Researcher: The target is thioredoxin-dependent peroxiredoxin from Methanomassiliicoccales.

Target sequence: MARFEIGDVAPDFTLPSTNGRDFNLYKELEKGPVMVNFYVGDFGINCYNYLVKFIERYGEMADAGIRLIGVNPDSADSHKKWKERLNAPFDFLFDEDKKVSTEYDAIVGPGHMISGFTNRELYLVGKDKRIRYIWRADVPKTLPDFDEVLEGAKKGLALQF

Starting nanobody sequence: EVQLVESGGGLVQPGGSLRLSCAASGFTISDSSMSWVRQAPGKGLEWIGRIRKDGITKYNPSLQSLVTISRDNSKNTLYLQMNSLRAEDTATYYCARQSSYNSYYFAYWGQGTTVTVSS

Backbone model:
């Protein structure tokens, strides 16, 4: 089955958020591009390690007009504590039934130690609802590098579809 | 080292056809997703379409009836066939290679070839 590619229309979704309101992707895109960050789990050391760097430099992402959100199936209480632990300037969405993660093909398949968890994947969606940049972990320990992600994101946003 | 060299641009009359080439070196073109992108004078970069590793193509809907992307793996060369050209198709045309590993964006670009559609 083919995975999403650059230029594909990203599926819409609505999920509850750590800010107490529902997040609707297509409505939020009216304000600017959104980087959807599927990640393995709250309080994971690998997730902590790269997200701390993204948070420290979040101003550079925001200056490029990009808003980041986190997505995985952990509970609302877990996400609230996770956001506090990270002191994150962005919100986390509660995908408890894994519907959105599954639709984006971000669930780790059978035969892996973390099968059934969300893979580490980033999807930059532009205002035109099209995917402008993708980052995908090939193995669970692979972490996104902020400079690489920001550079690719900026180049992706420069294209018109 | 990855290099992409576009050629085949030039002056063409409205209604005409043109085939652009993109010679690749430093990698095998069938191992990457490849795109064509254009930039008209004073305008932004416009995505034309792409061909996947498996050969499946996708096009910008506004251009779909006018363009065809193909490749010749034995020559490591990507092609863009354009038909029924109009003055608005005047632009510099670039081929681009998607980054491999974990990042998916068009990291490598050629220098471009210029197409002018004019009477």

All structures and effects on binding here are computed predictions, untested by experiment.

With each chain numbered sequentially and the starting nanobody as the reference, can you tell me whether S103->I in CDR3 improves affinity?

Modeller: No, predicted affinity drops sharply. The binder's S103 hydrogen-bonds to and rests against target Y133 and E148, whereas the isoleucine design has no reliable placement. Isoleucine is branched and bulkier, so crowding is a plausible cause.

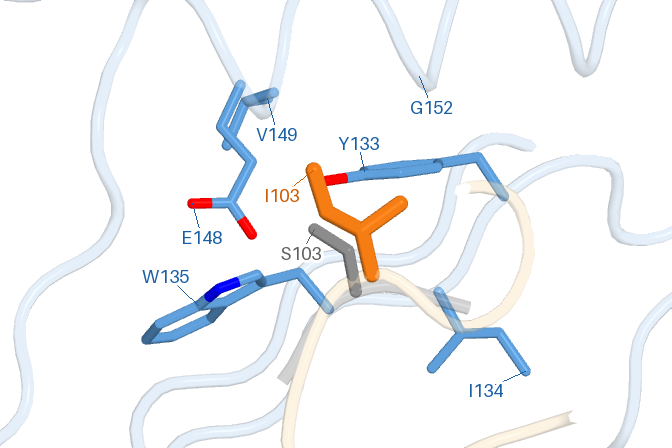
S103->I, with the old side chain gray, the new one orange, and target residues including Y133, W135 and E148 blue. In every panel, a dashed line is a polar contact in that particular model; only those that persist from model to model count as bonds in the text.

Researcher: What is your best estimate for R50->Y in CDR2: does it strengthen, weaken or preserve binding?

Modeller: Weakens, by this estimate. R50 forms a salt bridge with target E5, which neutral tyrosine cannot make. That loss probably matters, although the new contacts are uncertain.

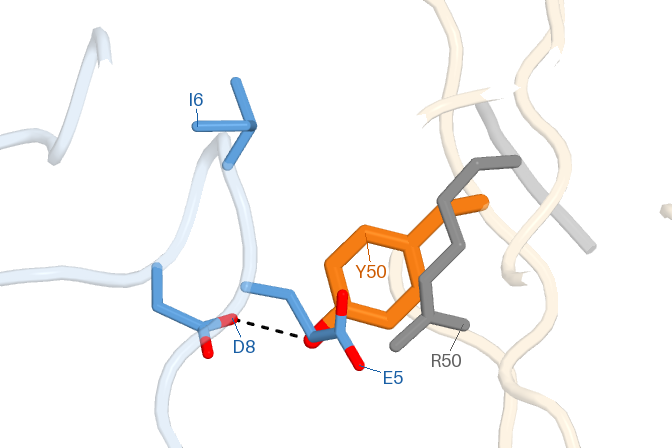
R50->Y beside target E5, I6 and D8.

Researcher: Does N102->D in CDR3 reduce affinity?

Modeller: Yes, modelled affinity seems to decrease greatly. N102 lies against target W135, pairs backbones with R136, and also hydrogen-bonds to the R136 backbone and to D138. The aspartate design has no dependable pose. Aspartate has a similar shape, but it lacks the amide hydrogen-bond donor and may be repelled by target D138.

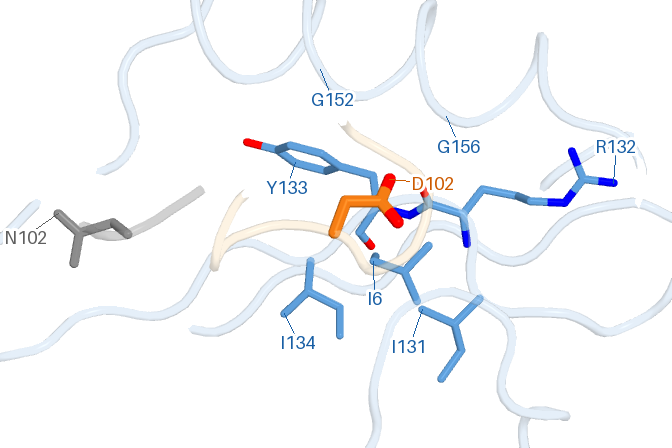
N102->D laid onto the reference pose, with target residues including I6, Y133 and I134.

Researcher: Does N102->V leave binding intact?

Modeller: No, it is predicted to impair binding severely. Valine's side chain cannot hydrogen-bond to target R136 or D138 as asparagine can. With no trustworthy complex to inspect, I can only infer that a hydrophobic group is a poor substitute for the amide.

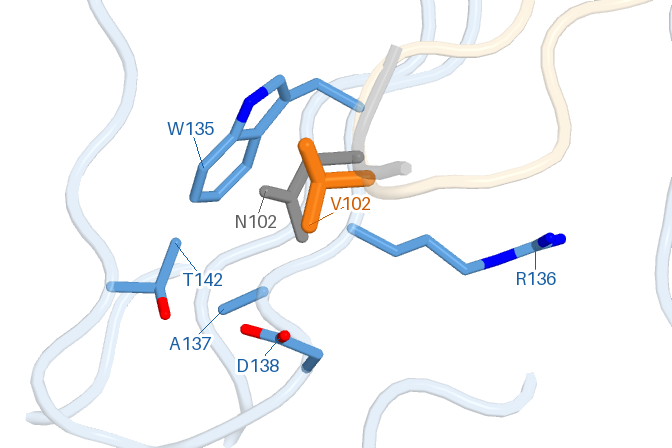
N102->V near target W135, R136 and D138.

Researcher: Does R52->M in CDR2 improve affinity?

Modeller: No, computed affinity drops. R52 leans on target E5 and forms a salt bridge with it. Where methionine would sit is unclear, but it is also long and flexible, which suggests that the missing charge is responsible.

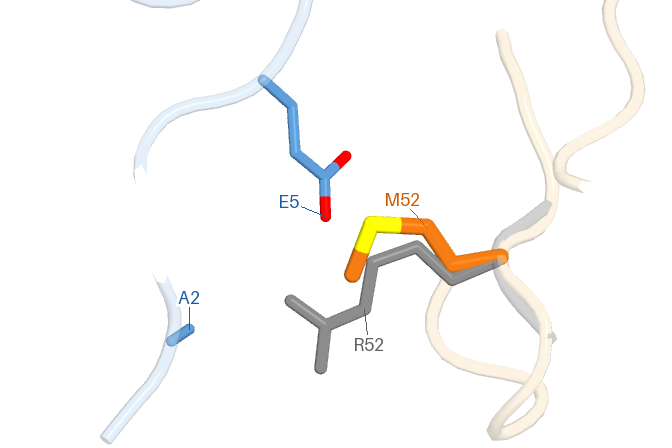
R52->M laid onto the reference pose, with target A2 and E5.

Researcher: Would you estimate that Y105->T in CDR3 strengthens, weakens or preserves binding?

Modeller: Weakens it greatly, by this estimate. Y105 fits against target Y133 on a strand and G152 and K155 on a helix. The threonine design cannot be placed with confidence, and its short side chain probably fails to cover the surface that the ring spans.

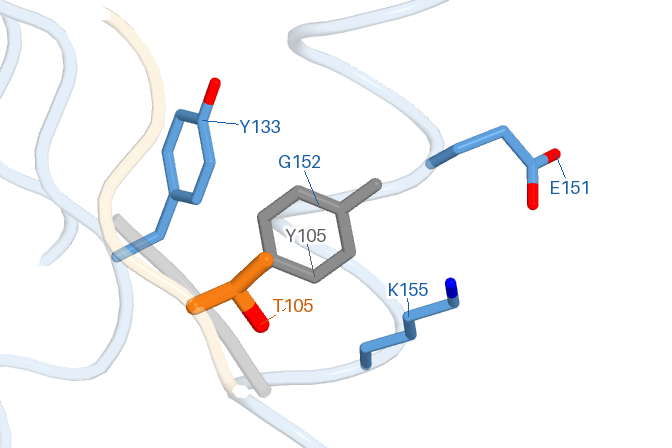
Y105->T with target Y133, E151, G152 and K155.

Researcher: Does K58->H/Y105->K, in CDR2 and CDR3, reduce affinity?

Modeller: Yes, predicted affinity falls steeply, and no clear binding arrangement emerges. In the reference, K58 forms a salt bridge with target D8, which a mostly neutral histidine is unlikely to sustain. Lysine at 105 removes the ring and may bring positive charge near target K155. Either replacement could contribute.

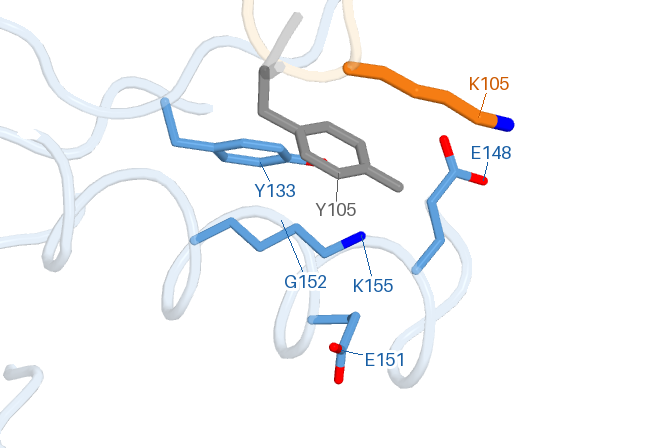
Y105->K with target residues including Y133, G152 and K155.

Researcher: Does Y101->G in CDR3 leave binding intact?

Modeller: Yes, and it improves predicted binding, so this design becomes the reference. Neither residue at 101 touches the target consistently. Elsewhere, the binder's R52 stops packing against target E5, and its F106 against target I6. The contacts do not explain the gain, though glycine might let the loop settle more easily.

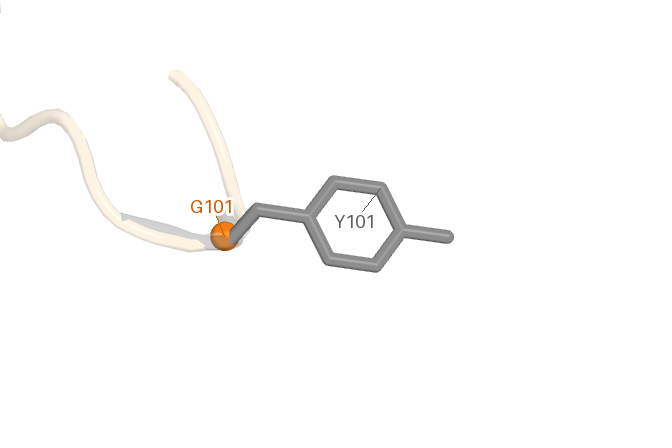
Y101->G, with no target residue close enough to be drawn.

Researcher: Can you tell me whether adding S32->Y/S103->G, in CDR1 and CDR3, improves affinity?

Modeller: Yes, computed affinity improves, and both replacements join Y101->G in the reference. Position 32 has no lasting target contact before or after. Glycine at 103 gives up serine's hydrogen bonds to target Y133 and E148, and only grazes those residues, I134 and W135. The binder's W109 also loses its packing against target L159. A smaller, more flexible residue may suit 103, but neither replacement can be credited alone.

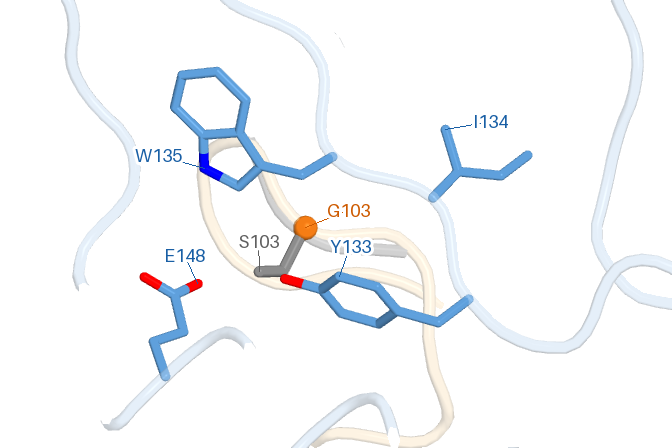
S103->G beside target Y133, I134, W135 and E148.

Researcher: By your estimate, does N102->G strengthen, weaken or preserve binding?

Modeller: Weakens it substantially, by this estimate. The new pose is unresolved, but glycine has no side chain to lay against target W135 or hydrogen-bond to D138. It could in principle still pair backbones with target R136, so the asparagine side chain itself appears important.

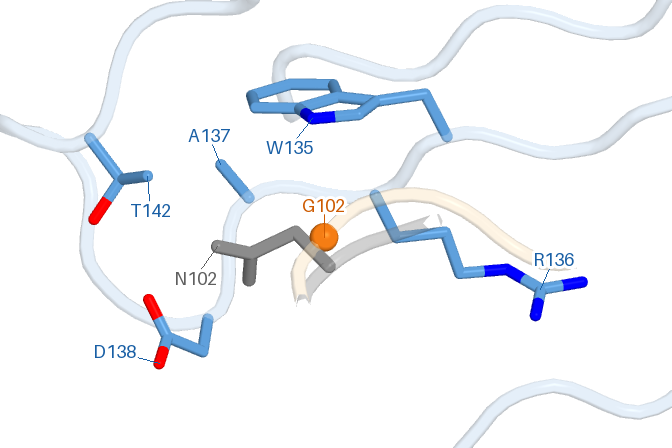
N102->G near target W135, R136 and D138.

Researcher: Does Y105->R reduce affinity?

Modeller: Yes, modelled affinity seems to decrease sharply, leaving no convincing pose. Arginine is large, so size alone apparently cannot reproduce tyrosine's fit against target Y133, G152 and K155. As with threonine and lysine, the aromatic ring is missing.

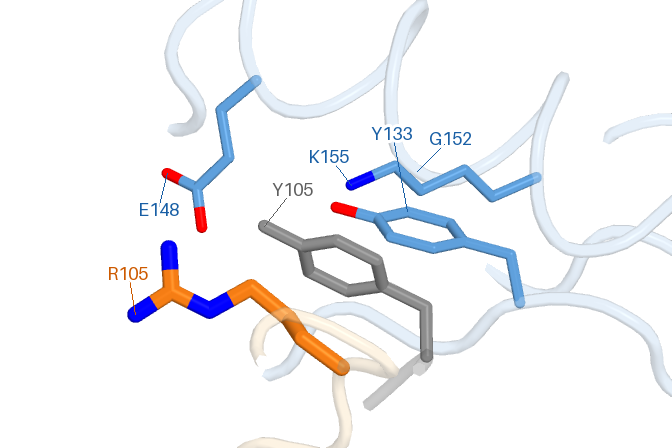
Y105->R laid onto the reference pose, with target Y133, E148, G152 and K155.

Researcher: Does N102->I leave binding intact?

Modeller: No, it is expected to impair binding badly. Isoleucine offers hydrophobic surface to target W135, but no polar side chain for the R136 backbone or D138. Its contacts cannot be assigned reliably, though the result again points to a need for the amide.

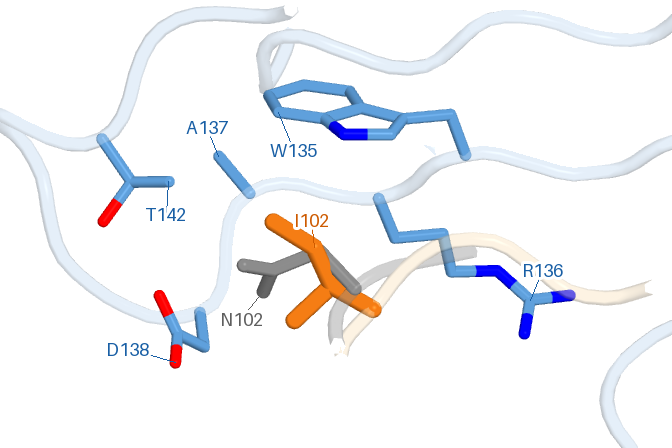
N102->I with target residues including W135, D138 and T142.

Researcher: Does G103->R improve affinity?

Modeller: No, predicted affinity drops a long way. Glycine just brushes target Y133, I134, W135 and E148. Arginine could in principle pair with that glutamate, yet no credible complex results. Taken with isoleucine at this position, that suggests too little room for a large side chain.

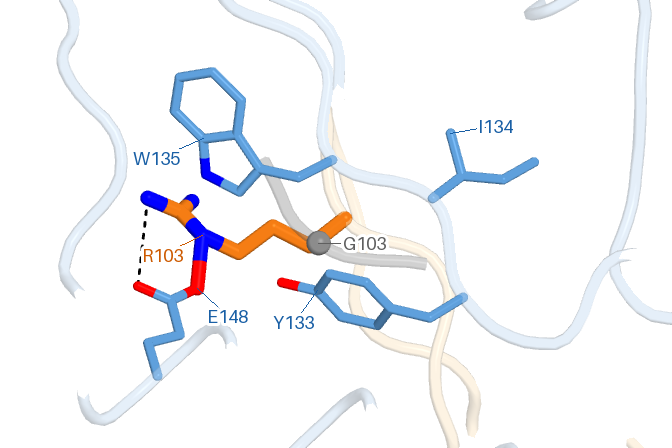
G103->R beside target Y133, I134, W135 and E148.

Researcher: What is your estimate for F106->L in CDR3: stronger, weaker or unchanged binding?

Modeller: Stronger, by this estimate, and the replacement is carried into the reference. Just before this change, F106 contacts target L159 and is again touching I6. Leucine keeps only the L159 contact, while the binder's framework W109 regains its packing against that same residue. The smaller hydrophobic side chain may allow a closer fit around target L159.

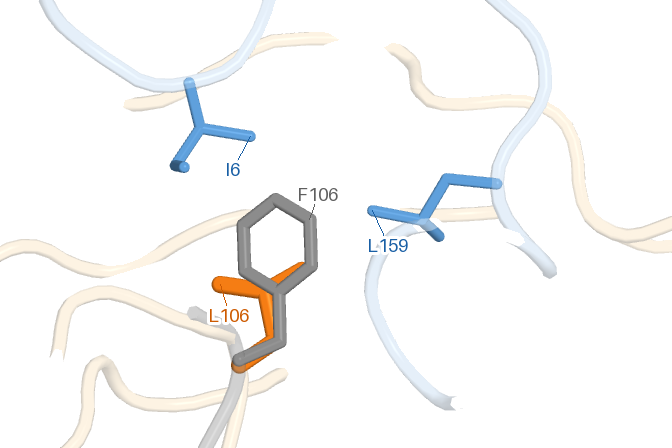
F106->L with target I6 and L159.

Researcher: Does N102->I/Y104->E, both in CDR3, reduce affinity?

Modeller: Yes, computed affinity decreases greatly. Isoleucine still rests on target W135 and R136 and adds T142, but asparagine's hydrogen bonds to R136 and D138 vanish, including the backbone pairing. Glutamate at 104 keeps tyrosine's backbone hydrogen bond and packing with target I134, while trading packing against I6 and R136 for a salt bridge to R136. The binder's R52 also gains a salt bridge to target E5. These charge pairs apparently cannot offset the losses. Since N102->I alone is already very unfavorable in an earlier design, the effect of Y104->E remains unclear.

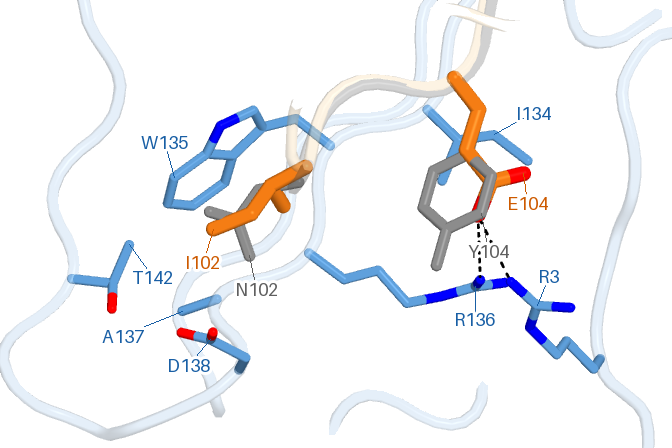
N102->I/Y104->E with target residues including I134, W135, R136, D138 and T142.

Researcher: Does K58->P in CDR2 leave binding intact?

Modeller: No, it severely impairs predicted binding. K58 forms salt bridges with target E5 and D8 in the reference, while proline makes no persistent contact. The binder's R50 gains a hydrogen bond to the backbone of target I6, and its R52 a salt bridge to E5, without making up the difference. Losing the charge is a likely cause, and proline may also distort the local backbone.

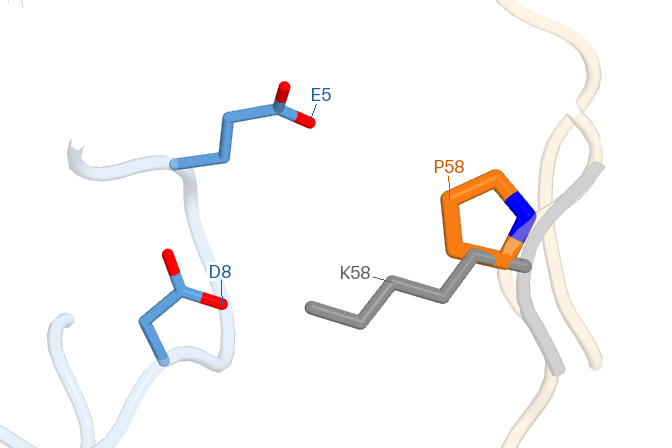
K58->P beside target E5 and D8.

Researcher: Which design is best overall?

Modeller: The one carrying S32->Y/Y101->G/S103->G/F106->L. It is predicted to bind far better than the starting nanobody, and its interface is modelled with confidence.

Final sequence: EVQLVESGGGLVQPGGSLRLSCAASGFTISDYSMSWVRQAPGKGLEWIGRIRKDGITKYNPSLQSLVTISRDNSKNTLYLQMNSLRAEDTATYYCARQSSGNGYYLAYWGQGTTVTVSS

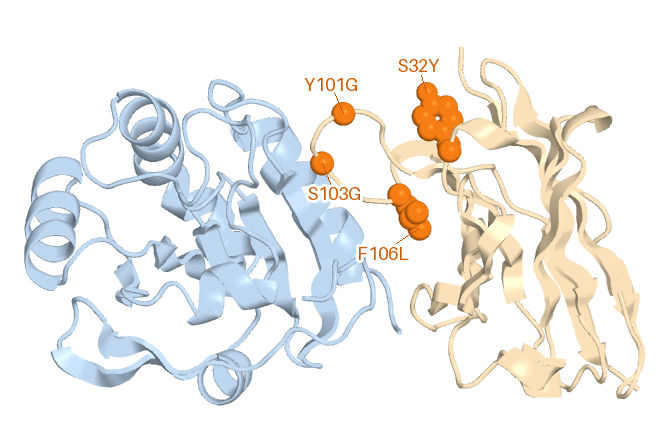
The whole final complex, with the target pale blue, the binder pale orange, and side chains that differ from the start as orange spheres.

Researcher: What does this target want from a binder?

Modeller: The predictions favor a CDR3 that pairs its backbone with the target strand at I134 and R136. Along that loop, they favor asparagine at 102 for its hydrogen bonds, a very small residue at 103, and tyrosine at 105 against target Y133, G152 and K155. The binder's Y104 covers target I6, I134 and R136, although no design tests it alone, and its A107 backbone hydrogen-bonds to target K155.

Leucine is preferred to phenylalanine at binder position 106, where it joins framework V37 and W109 around target L159. Framework L45 and W47 pair backbones with target Q160, and W47 lies against F161, but these framework positions are never varied. Glycine is favored over tyrosine at binder position 101 despite making no steady contact, while the separate value of Y32 is unknown.

In CDR2, the predictions favor positive charge facing target E5 and D8, supplied by R50 and K58. Arginine also outperforms methionine at 52 in the starting nanobody, though it has no steady contact in the final complex. The predictions argue against removing those charges, putting bulk at 103, or giving up the amide at 102 or the ring at 105.